# Reading a minibinder interface on RimM

The target is RimM from Bacteroidales, a maturation factor that helps assemble the small ribosomal subunit. Its binding site combines strands and loops rich in aromatic residues and prolines with a few charged side chains and a short stretch of helix.

The target sequence, possibly a single domain, is: MITREDCFKVGEVAKTHNLQGEVVITTDSDLLEKYADEPVFLLLDGAPVPFFIADEGLTVRNHTSYIVKFDYVDTLAQAGRLVGCEVLFEKELLEGQEPEESGYDIFELIGFEVKDQVSEETGEVADVADYSGNVVLTVSIMNKEILLPFSENYICKIDFEHSRLLVQIPRELVELN

The starting minibinder, 63 residues long, is: NFYLPPVDEVTAKQILKFYARGTGYTKELIEFYREKNKGRDEITVKEVREIFDEFMKLKEAQQ

A model of the two together, with the target as the first chain:
């Protein structure tokens, strides 16, 4: 049985939306979109209870809220029983966030365009080296080759559709070559 | 020991769907639950688990 300590809060069911069982969920994050196919847990009587978002059941309402249709929640009365519930995800869900689960090979980054947020320069990934799990990118940018550790400190976003990395390269790394 | 009060039909179906994730049997399991639970408005979470376990034993026996 899933316990509350196995979960973390991402939002709250704020109100019902319509007679067909939709609710409004307020949240600061995009995790509902990212994990729309995973169960969401609602805290009912102190216990996390799984609820599945119906196919195409998630609509962005505004910057802080979504309209959500849960499976089997089909009436205003059923939706109304959920109002005030904390919206939770399993902590285990975040353990599987690494790109390895998506099946990409880190060496596929060779040749990606690099956009550095700090310098606003563009460049390219010239090489990738994996030293026993310590991945280092060789980035050709600003007429230099910079060794950039592959970590969340420096890698802001990976766009596989456009073969593009968004990075932030500290000035010290640029000056050191 | 975790305890949840008896749950309504909506909640029971969600729990059963969660147990049956990846099996392909969710619709059949829901029908099995409806047959076992006729006339009841609420069911315990333990009973929901027992219904799932009974269903899976029957499916395994059919293979």
């Amino acid at each position: 049985m899933i316990t509350r300590e196995d979960c973390f809060k991402v939002g709250e069911v704020a109100k019902t939306h319509n007679l067909q069982g939709e609710v409004v969920i307020t949240t600061d994050s995009d995790l509902l979109e990212k994990y729309a196919d995973e169960p969401v847990f609602l805290l009912l009587d102190g216990a996390p209870v799984p609820f599945f978002i119906a196919d195409e059941g998630l609509t962005v309402r505004n910057h802080t809220s979504y309209i959500v249709k849960f499976d089997y929640v089909d009436t205003l009365a059923q939706a109304g029983r959920l109002v005030g519930c904390e919206v939770l995800f399993e902590k285990e869900l975040l353990e599987g966030q690494e790109p390895e689960e998506s099946g990409y090979d880190i060496f596929e980054l060779i040749g990606f365009e690099v956009k550095d947020q700090v310098s606003e320069e563009t460049g390219e990934v010239a090489d990738v080296a994996d030293y026993s799990g310590n991945v280092v990118l060789t980035v050709s940018i600003m007429n230099k080759e910079i060794l950039l550790p592959f970590s969340e400190n420096y890698i802001c976003k990976i766009d596989f559709e456009h073969s593009r990395l968004l990075v932030q390269i500290p000035r010290e790394l640029v000056e050191l070559n | 020991n975790f305890y949840l009060p008896p749950v309504d039909e909506v909640t029971a179906k969600q729990i059963l769907k969660f147990y049956a994730r990846g099996t392909g049997y969710t619709k059949e399991l829901i029908e099995f639950y409806r047959e076992k639970n006729k006339g009841r408005d609420e069911i315990t979470v333990k009973e929901v688990r027992e219904i799932f376990d009974e269903f899976m034993k029957l499916k395994e026996a059919q293979q």

The binder lays its first helix across target P50, F51, F52, D71 and Y72, and the flanking loops add further contacts. Each mutant carries edits to the baseline, the best binder so far. All structures and binding changes here are computed from modelled interfaces, not measured.

## 1. K13E

K13E is predicted to be severely damaging. K13, on the binder's first helix, rests against target Y72, but with glutamate the binder has no reliable placement. The shorter, acidic side chain may cover the ring poorly and be repelled by target D71.

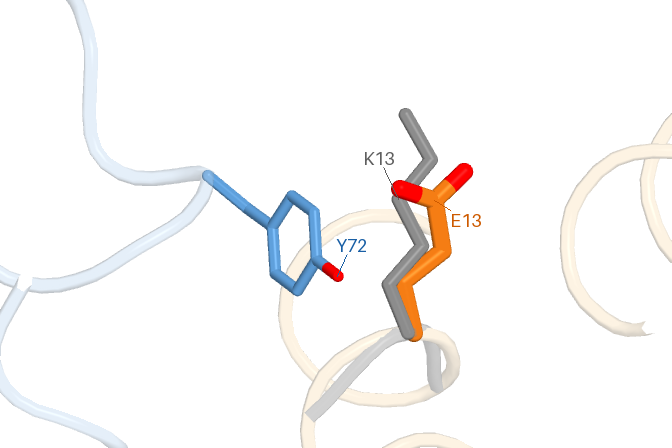
K13E is overlaid on the baseline pose beside target Y72, with the old side chain gray, the new one orange and the target blue. The close-ups each come from a single predicted structure, whose polar contacts are dashed; only those that persist from model to model count as bonds in the text.

## 2. Q14W

Q14W is computed to be highly unfavorable. Binder Q14 nestles against target F51, D71 and Y72 and hydrogen-bonds to the backbone of F52 and D71. No dependable complex emerges with tryptophan, which is probably too bulky to preserve those bonds.

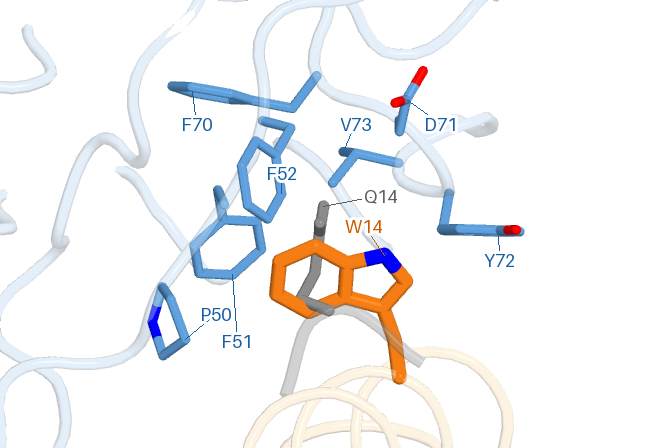
Q14W appears among target P50, F51, F52, D71 and Y72.

## 3. V10M+K13R

Together, V10M+K13R are predicted to be strongly deleterious. Binder V10 touches target Y72 and Q78, sharing Y72 with K13 one helical turn away. The mutant's placement is uncertain, so keeping the positive charge is not enough in this pair.

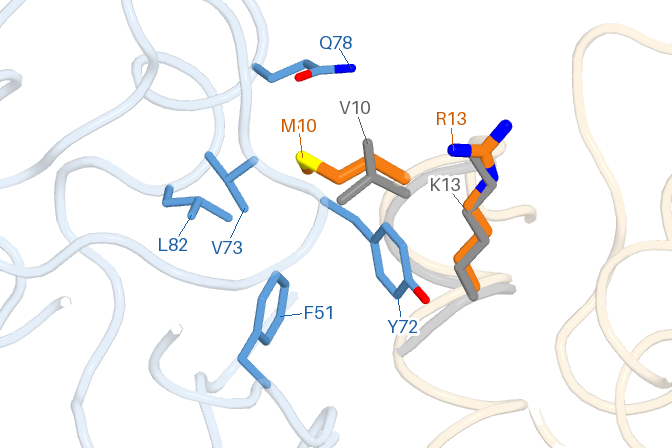
V10M+K13R is shown with target F51, Y72 and Q78.

## 4. Q14R+K17H

Q14R+K17H is predicted to be very damaging. Binder K17 lies against target F52 and forms a salt bridge with D71. No convincing pose remains: mostly neutral histidine would weaken that bridge, while arginine may overshoot the backbone groups that Q14 reaches.

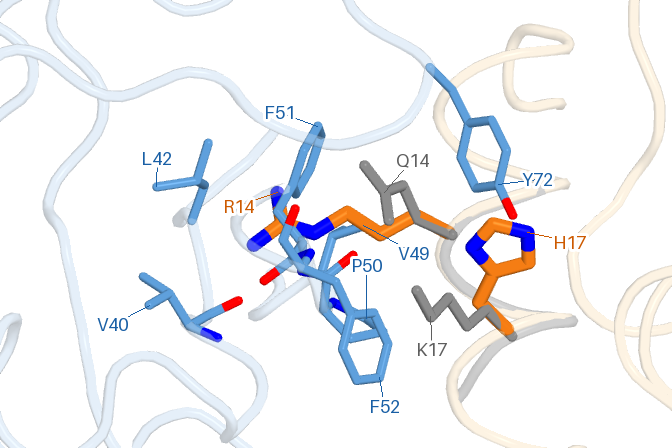
Q14R+K17H is laid onto the baseline pose near target F51, F52 and Y72.

## 5. K13L+Q14M

The pair K13L+Q14M is computed to be strongly unfavorable. Both original residues touch target Y72, and their hydrophobic replacements yield no trustworthy complex. Methionine cannot reproduce glutamine's hydrogen bonds, which may be part of the cost.

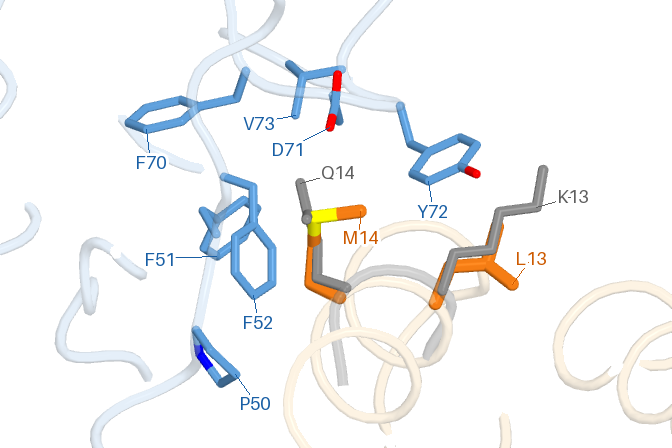
K13L+Q14M is drawn with target F51, F52, D71 and Y72.

## 6. D41E

D41E is predicted to be neutral and is not carried forward. This binder loop position makes no lasting target contact with either acid, so an extra methylene presumably has little to disturb.

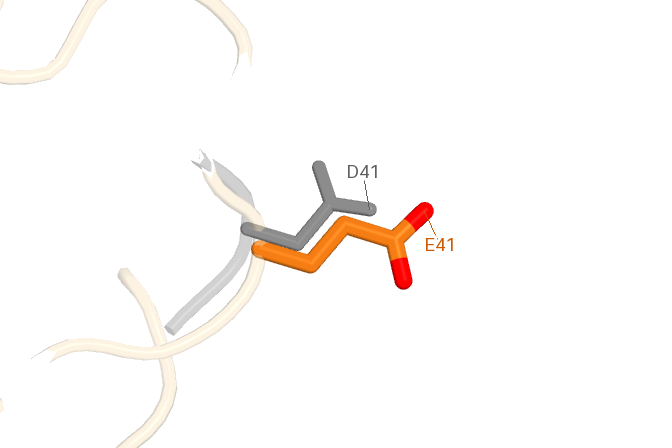
D41E is shown with no target residue near enough to draw.

## 7. K13E+R21A

K13E+R21A is predicted to be severely deleterious. Binder R21, in the loop after the first helix, pairs with target E38 and leans on P39 and F52. Alanine lacks that charge and reach, but K13E already unsettles the pose alone, so this mutant's uncertain placement says little about R21A.

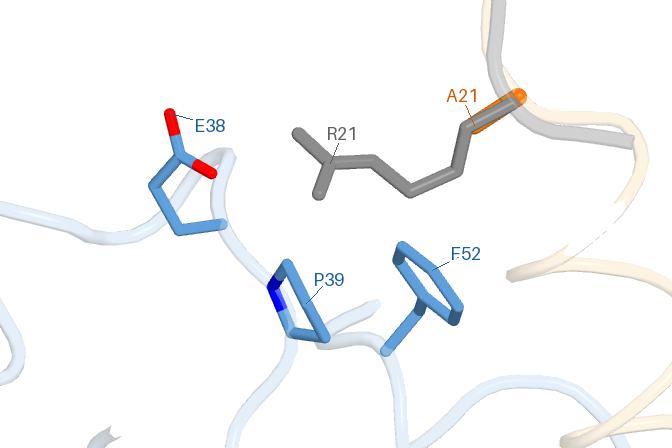
R21A is superimposed on the baseline pose with target E38, P39 and F52.

## 8. F2I+Q14F

Combining F2I+Q14F is computed to be very unfavorable. Binder F2, in the N-terminal loop, only grazes target A47, whereas Q14 makes hydrogen bonds that a phenyl ring cannot. That makes Q14F the likelier reason no clear pose is found, though neither edit is tested alone.

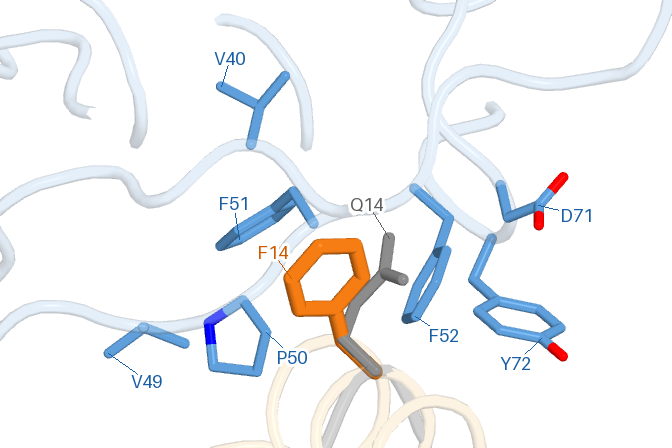
Q14F is placed on the baseline pose among target F51, F52, D71 and Y72.

## 9. K13W

K13W is predicted to be highly damaging. Although tryptophan could in principle stack on target Y72, no reliable complex results. With K13E, this suggests the position suits a slender, flexible, positive side chain.

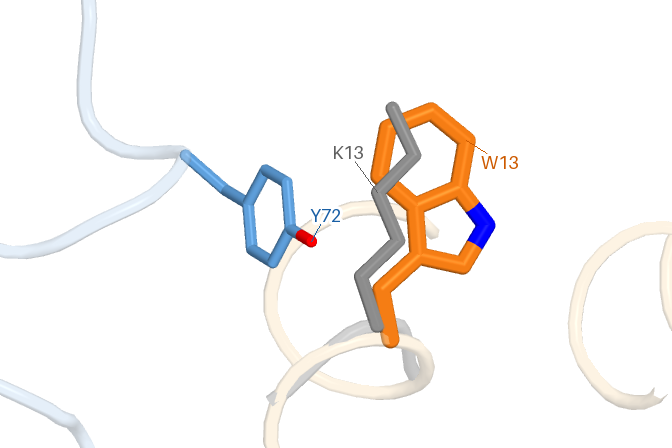
K13W is seen next to target Y72.

## 10. D8S+K13M

D8S+K13M is predicted to be strongly deleterious. Binder D8, in the loop before the first helix, forms a salt bridge with target R81. Serine removes that charge, and methionine keeps roughly lysine's shape without its amine. Either loss could explain the unresolved pose.

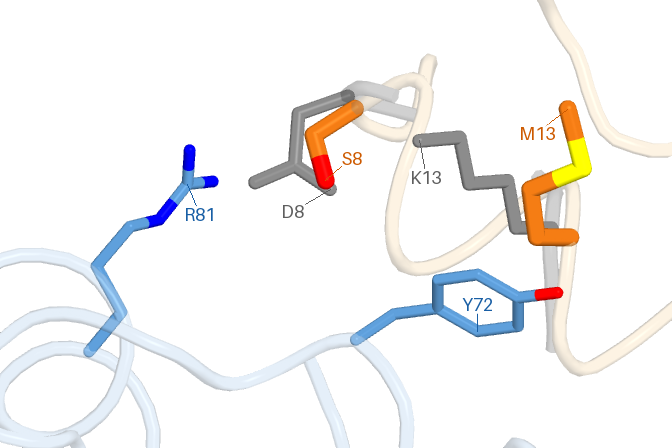
D8S+K13M appears with target R81 and Y72.

## 11. L4F+R21K

L4F+R21K is computed to be unfavorable, though less so than the earlier losses. Binder L4 only brushes target A47, while F4 packs against M1 and A47, and binder T11 gains target V49. K21 retains the salt bridge to target E38 but loses P39 and F52. The packing of arginine's broad, flat tip may outweigh the added contacts.

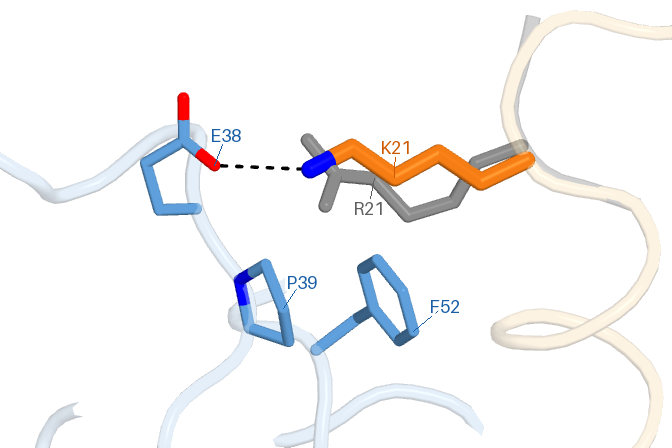
R21K is shown beside target E38, P39 and F52.

## 12. V10Q+R21H

The double edit V10Q+R21H is predicted to be severely damaging. Glutamine brings a polar group where valine meets target Y72 and Q78, and histidine is poorly suited to bridging to target E38. The binder cannot be placed with confidence, leaving both explanations tentative.

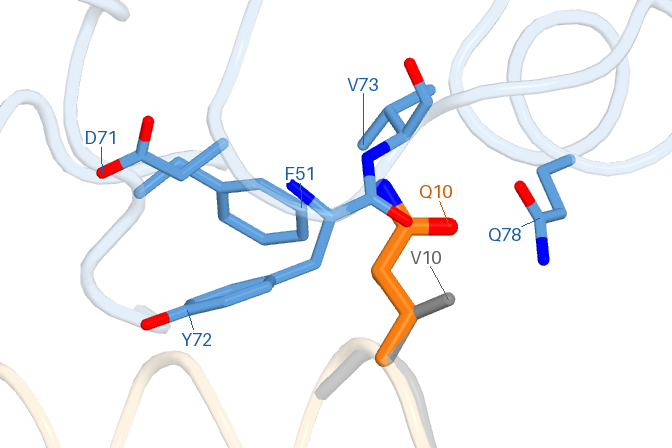
V10Q is overlaid on the baseline pose near target F51, Y72 and Q78.

## 13. F2R+K17R

F2R+K17R is computed to be highly unfavorable. Arginine at position 17 keeps the charge that pairs with target D71 but alters its geometry, while position 2 gains a charge near nonpolar target A47. Without a credible pose, contacts cannot settle which matters.

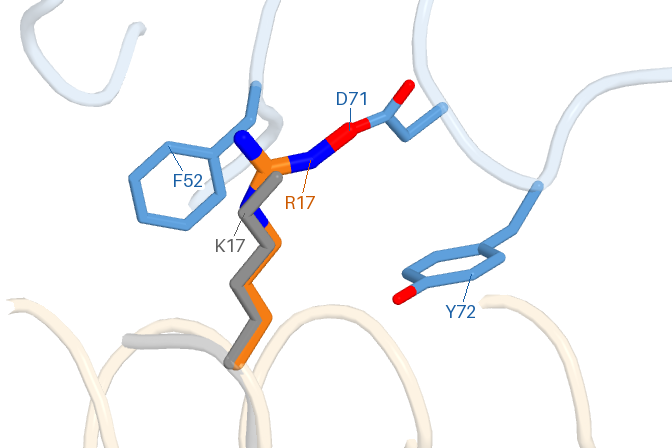
K17R is drawn with target F52, D71 and Y72.

## 14. F2Y+F18Y

F2Y+F18Y is predicted to be beneficial and becomes the baseline. Binder Y2 packs against target M1 and A47, where F2 only skimmed A47, and binder I15 also reaches M1. On the first helix, Y18 keeps phenylalanine's contacts with target P39, F41, P50 and F52. Retaining both rings probably preserves the fit, but neither added hydroxyl can be credited separately.

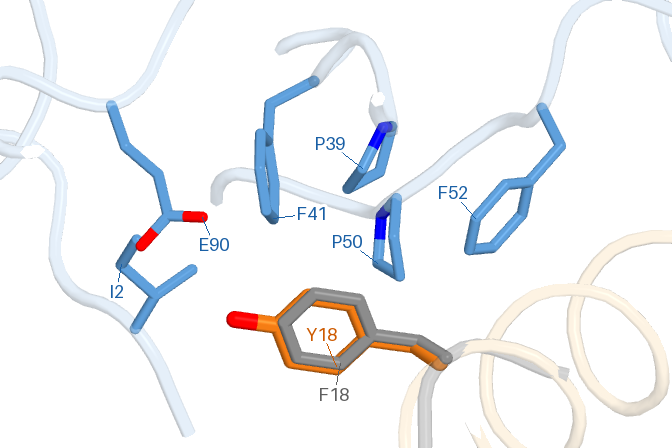
F18Y is shown among target P39, F41, P50, F52 and E90.

## 15. Q14M+K17Y

Against the new baseline, Q14M+K17Y is predicted to be very deleterious. The edits remove the amide that bonds to the target backbone at F52 and D71 and the charge that pairs with D71. Losing both polar anchors plausibly explains why no dependable pose remains.

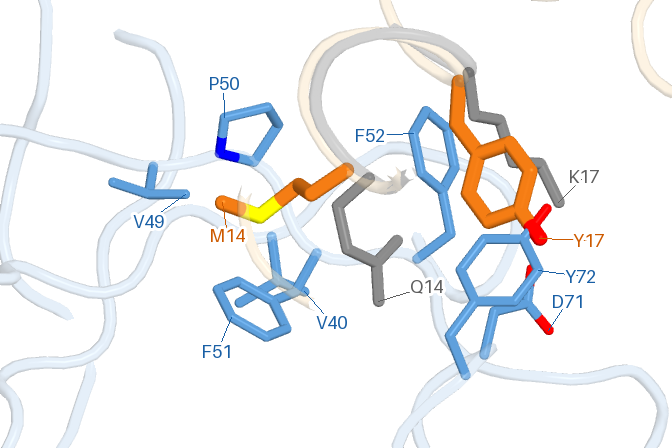
Q14M+K17Y is laid onto the baseline pose beside target F51, F52, D71 and Y72.

## 16. Y2L+K13E

Y2L+K13E is computed to be strongly unfavorable. Leucine replaces the ring lying on target M1 and A47, and the complex becomes uncertain. K13E, beside target Y72, could account for this by itself, so leucine's effect is unknown.

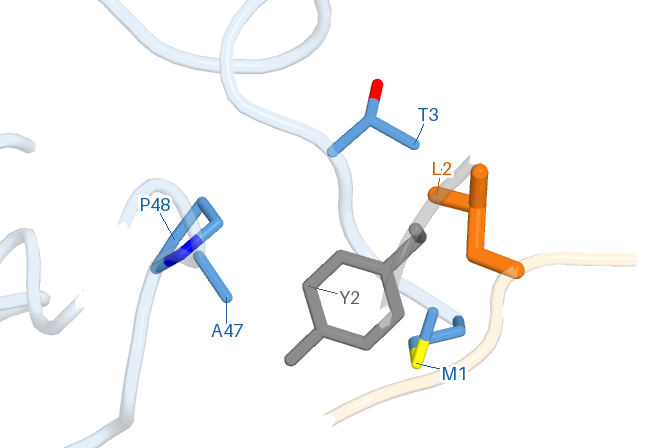
Y2L appears with target M1, A47 and P48.

## 17. P5M

P5M is predicted to be advantageous and joins the baseline. In the binder's N-terminal loop, P5 touches target D45, whereas M5 meets A47. Contacts from binder L4 to target A47 and binder I15 to target M1 disappear. Methionine may suit this nonpolar patch, or removing proline may let the loop settle differently.

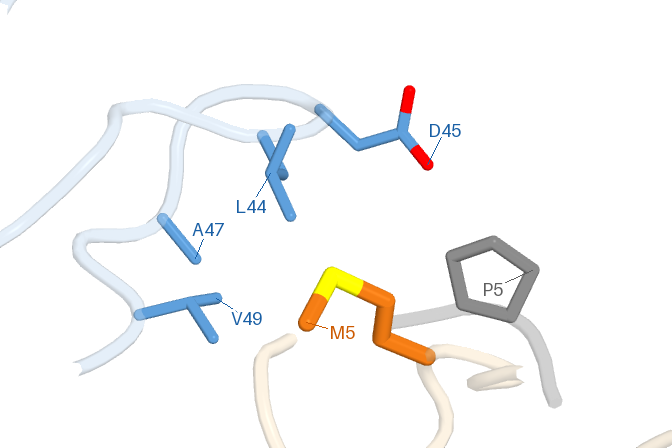
P5M is shown near target L44, D45, A47 and V49.

## 18. V10N+K13F

V10N+K13F is predicted to be severely damaging. Two binder contacts with target Y72 change character, as nonpolar valine turns polar and flexible lysine turns aromatic. No reliable placement follows, consistent with a preference for the original pair around this ring.

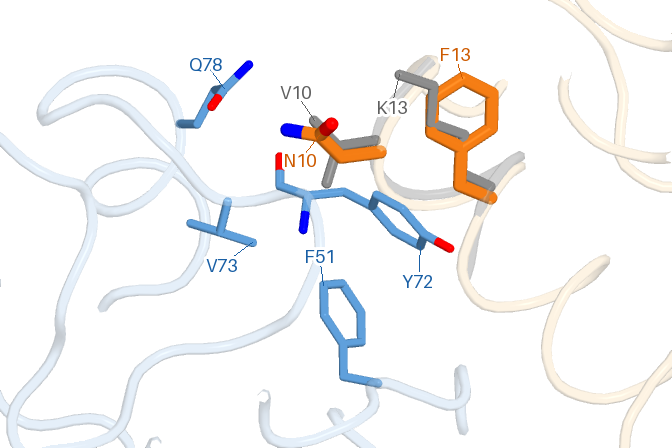
V10N+K13F is superimposed on the baseline pose with target F51, Y72 and Q78.

## 19. Q14H+L29A

Q14H+L29A is computed to be favorable, and both edits are kept. Binder H14 preserves glutamine's packing and its hydrogen bonds to the target backbone at F52 and D71, and adds packing against F52. Binder M5 gains target L44, and binder T11 gains target F51. Histidine's compact, polar ring may supply a combination of size and bonding geometry that tryptophan, arginine, methionine and phenylalanine lack. Position 29, on the second helix, has no persistent target contact before or after, but L29A could contribute indirectly.

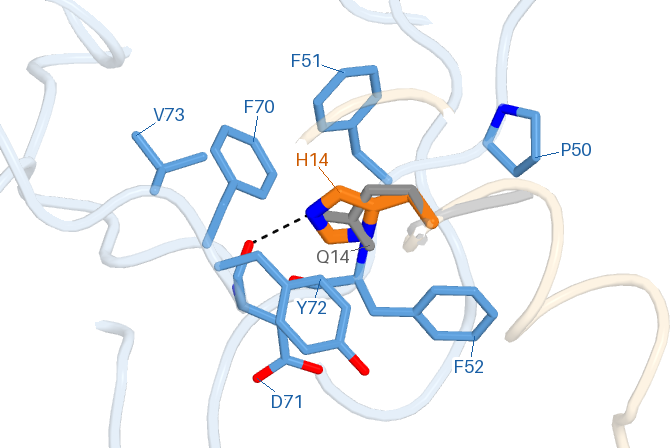
Q14H is drawn among target F51, F52, D71 and Y72.

## What RimM wants from a binder

The best design is mutant 19, carrying F2Y+P5M+Q14H+F18Y+L29A. It is predicted to be far better than the start, with a confidently modelled interface.

Its sequence is: NYYLMPVDEVTAKHILKYYARGTGYTKEAIEFYREKNKGRDEITVKEVREIFDEFMKLKEAQQ

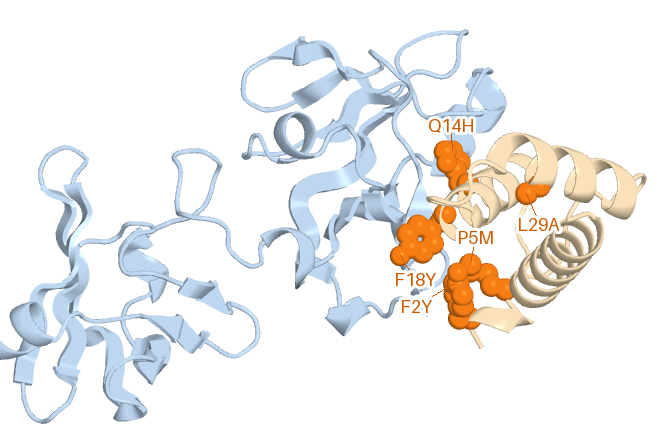
The final complex shows the target in pale blue and the binder in pale orange, with side chains changed from the start as orange spheres.

The predictions favor a first helix that sets a polar anchor amid aromatic packing. Binder position 14 needs a modestly sized side chain, histidine or glutamine, that hydrogen-bonds to the target backbone at F52 and D71. Around it, the favored binder keeps compact V10 and flexible K13 on target Y72, nonpolar I15 on V49 and P50, and an aromatic residue at 18 against P39, F41, P50 and F52. Binder K17 and D8 complement the charges of target D71 and R81.

At the edges, the favored binder has tyrosine at 2 on target M1 and A47, and methionine at 5 on target L44. It also retains R21, which ends up touching target F52 without its earlier salt bridge.

The predictions argue most directly against glutamate or tryptophan at 13 and tryptophan at 14. Replacements at 8, 10, 17 and 21 also fare poorly, but they are only tested in pairs, so keeping those residues is prudent rather than shown to be necessary.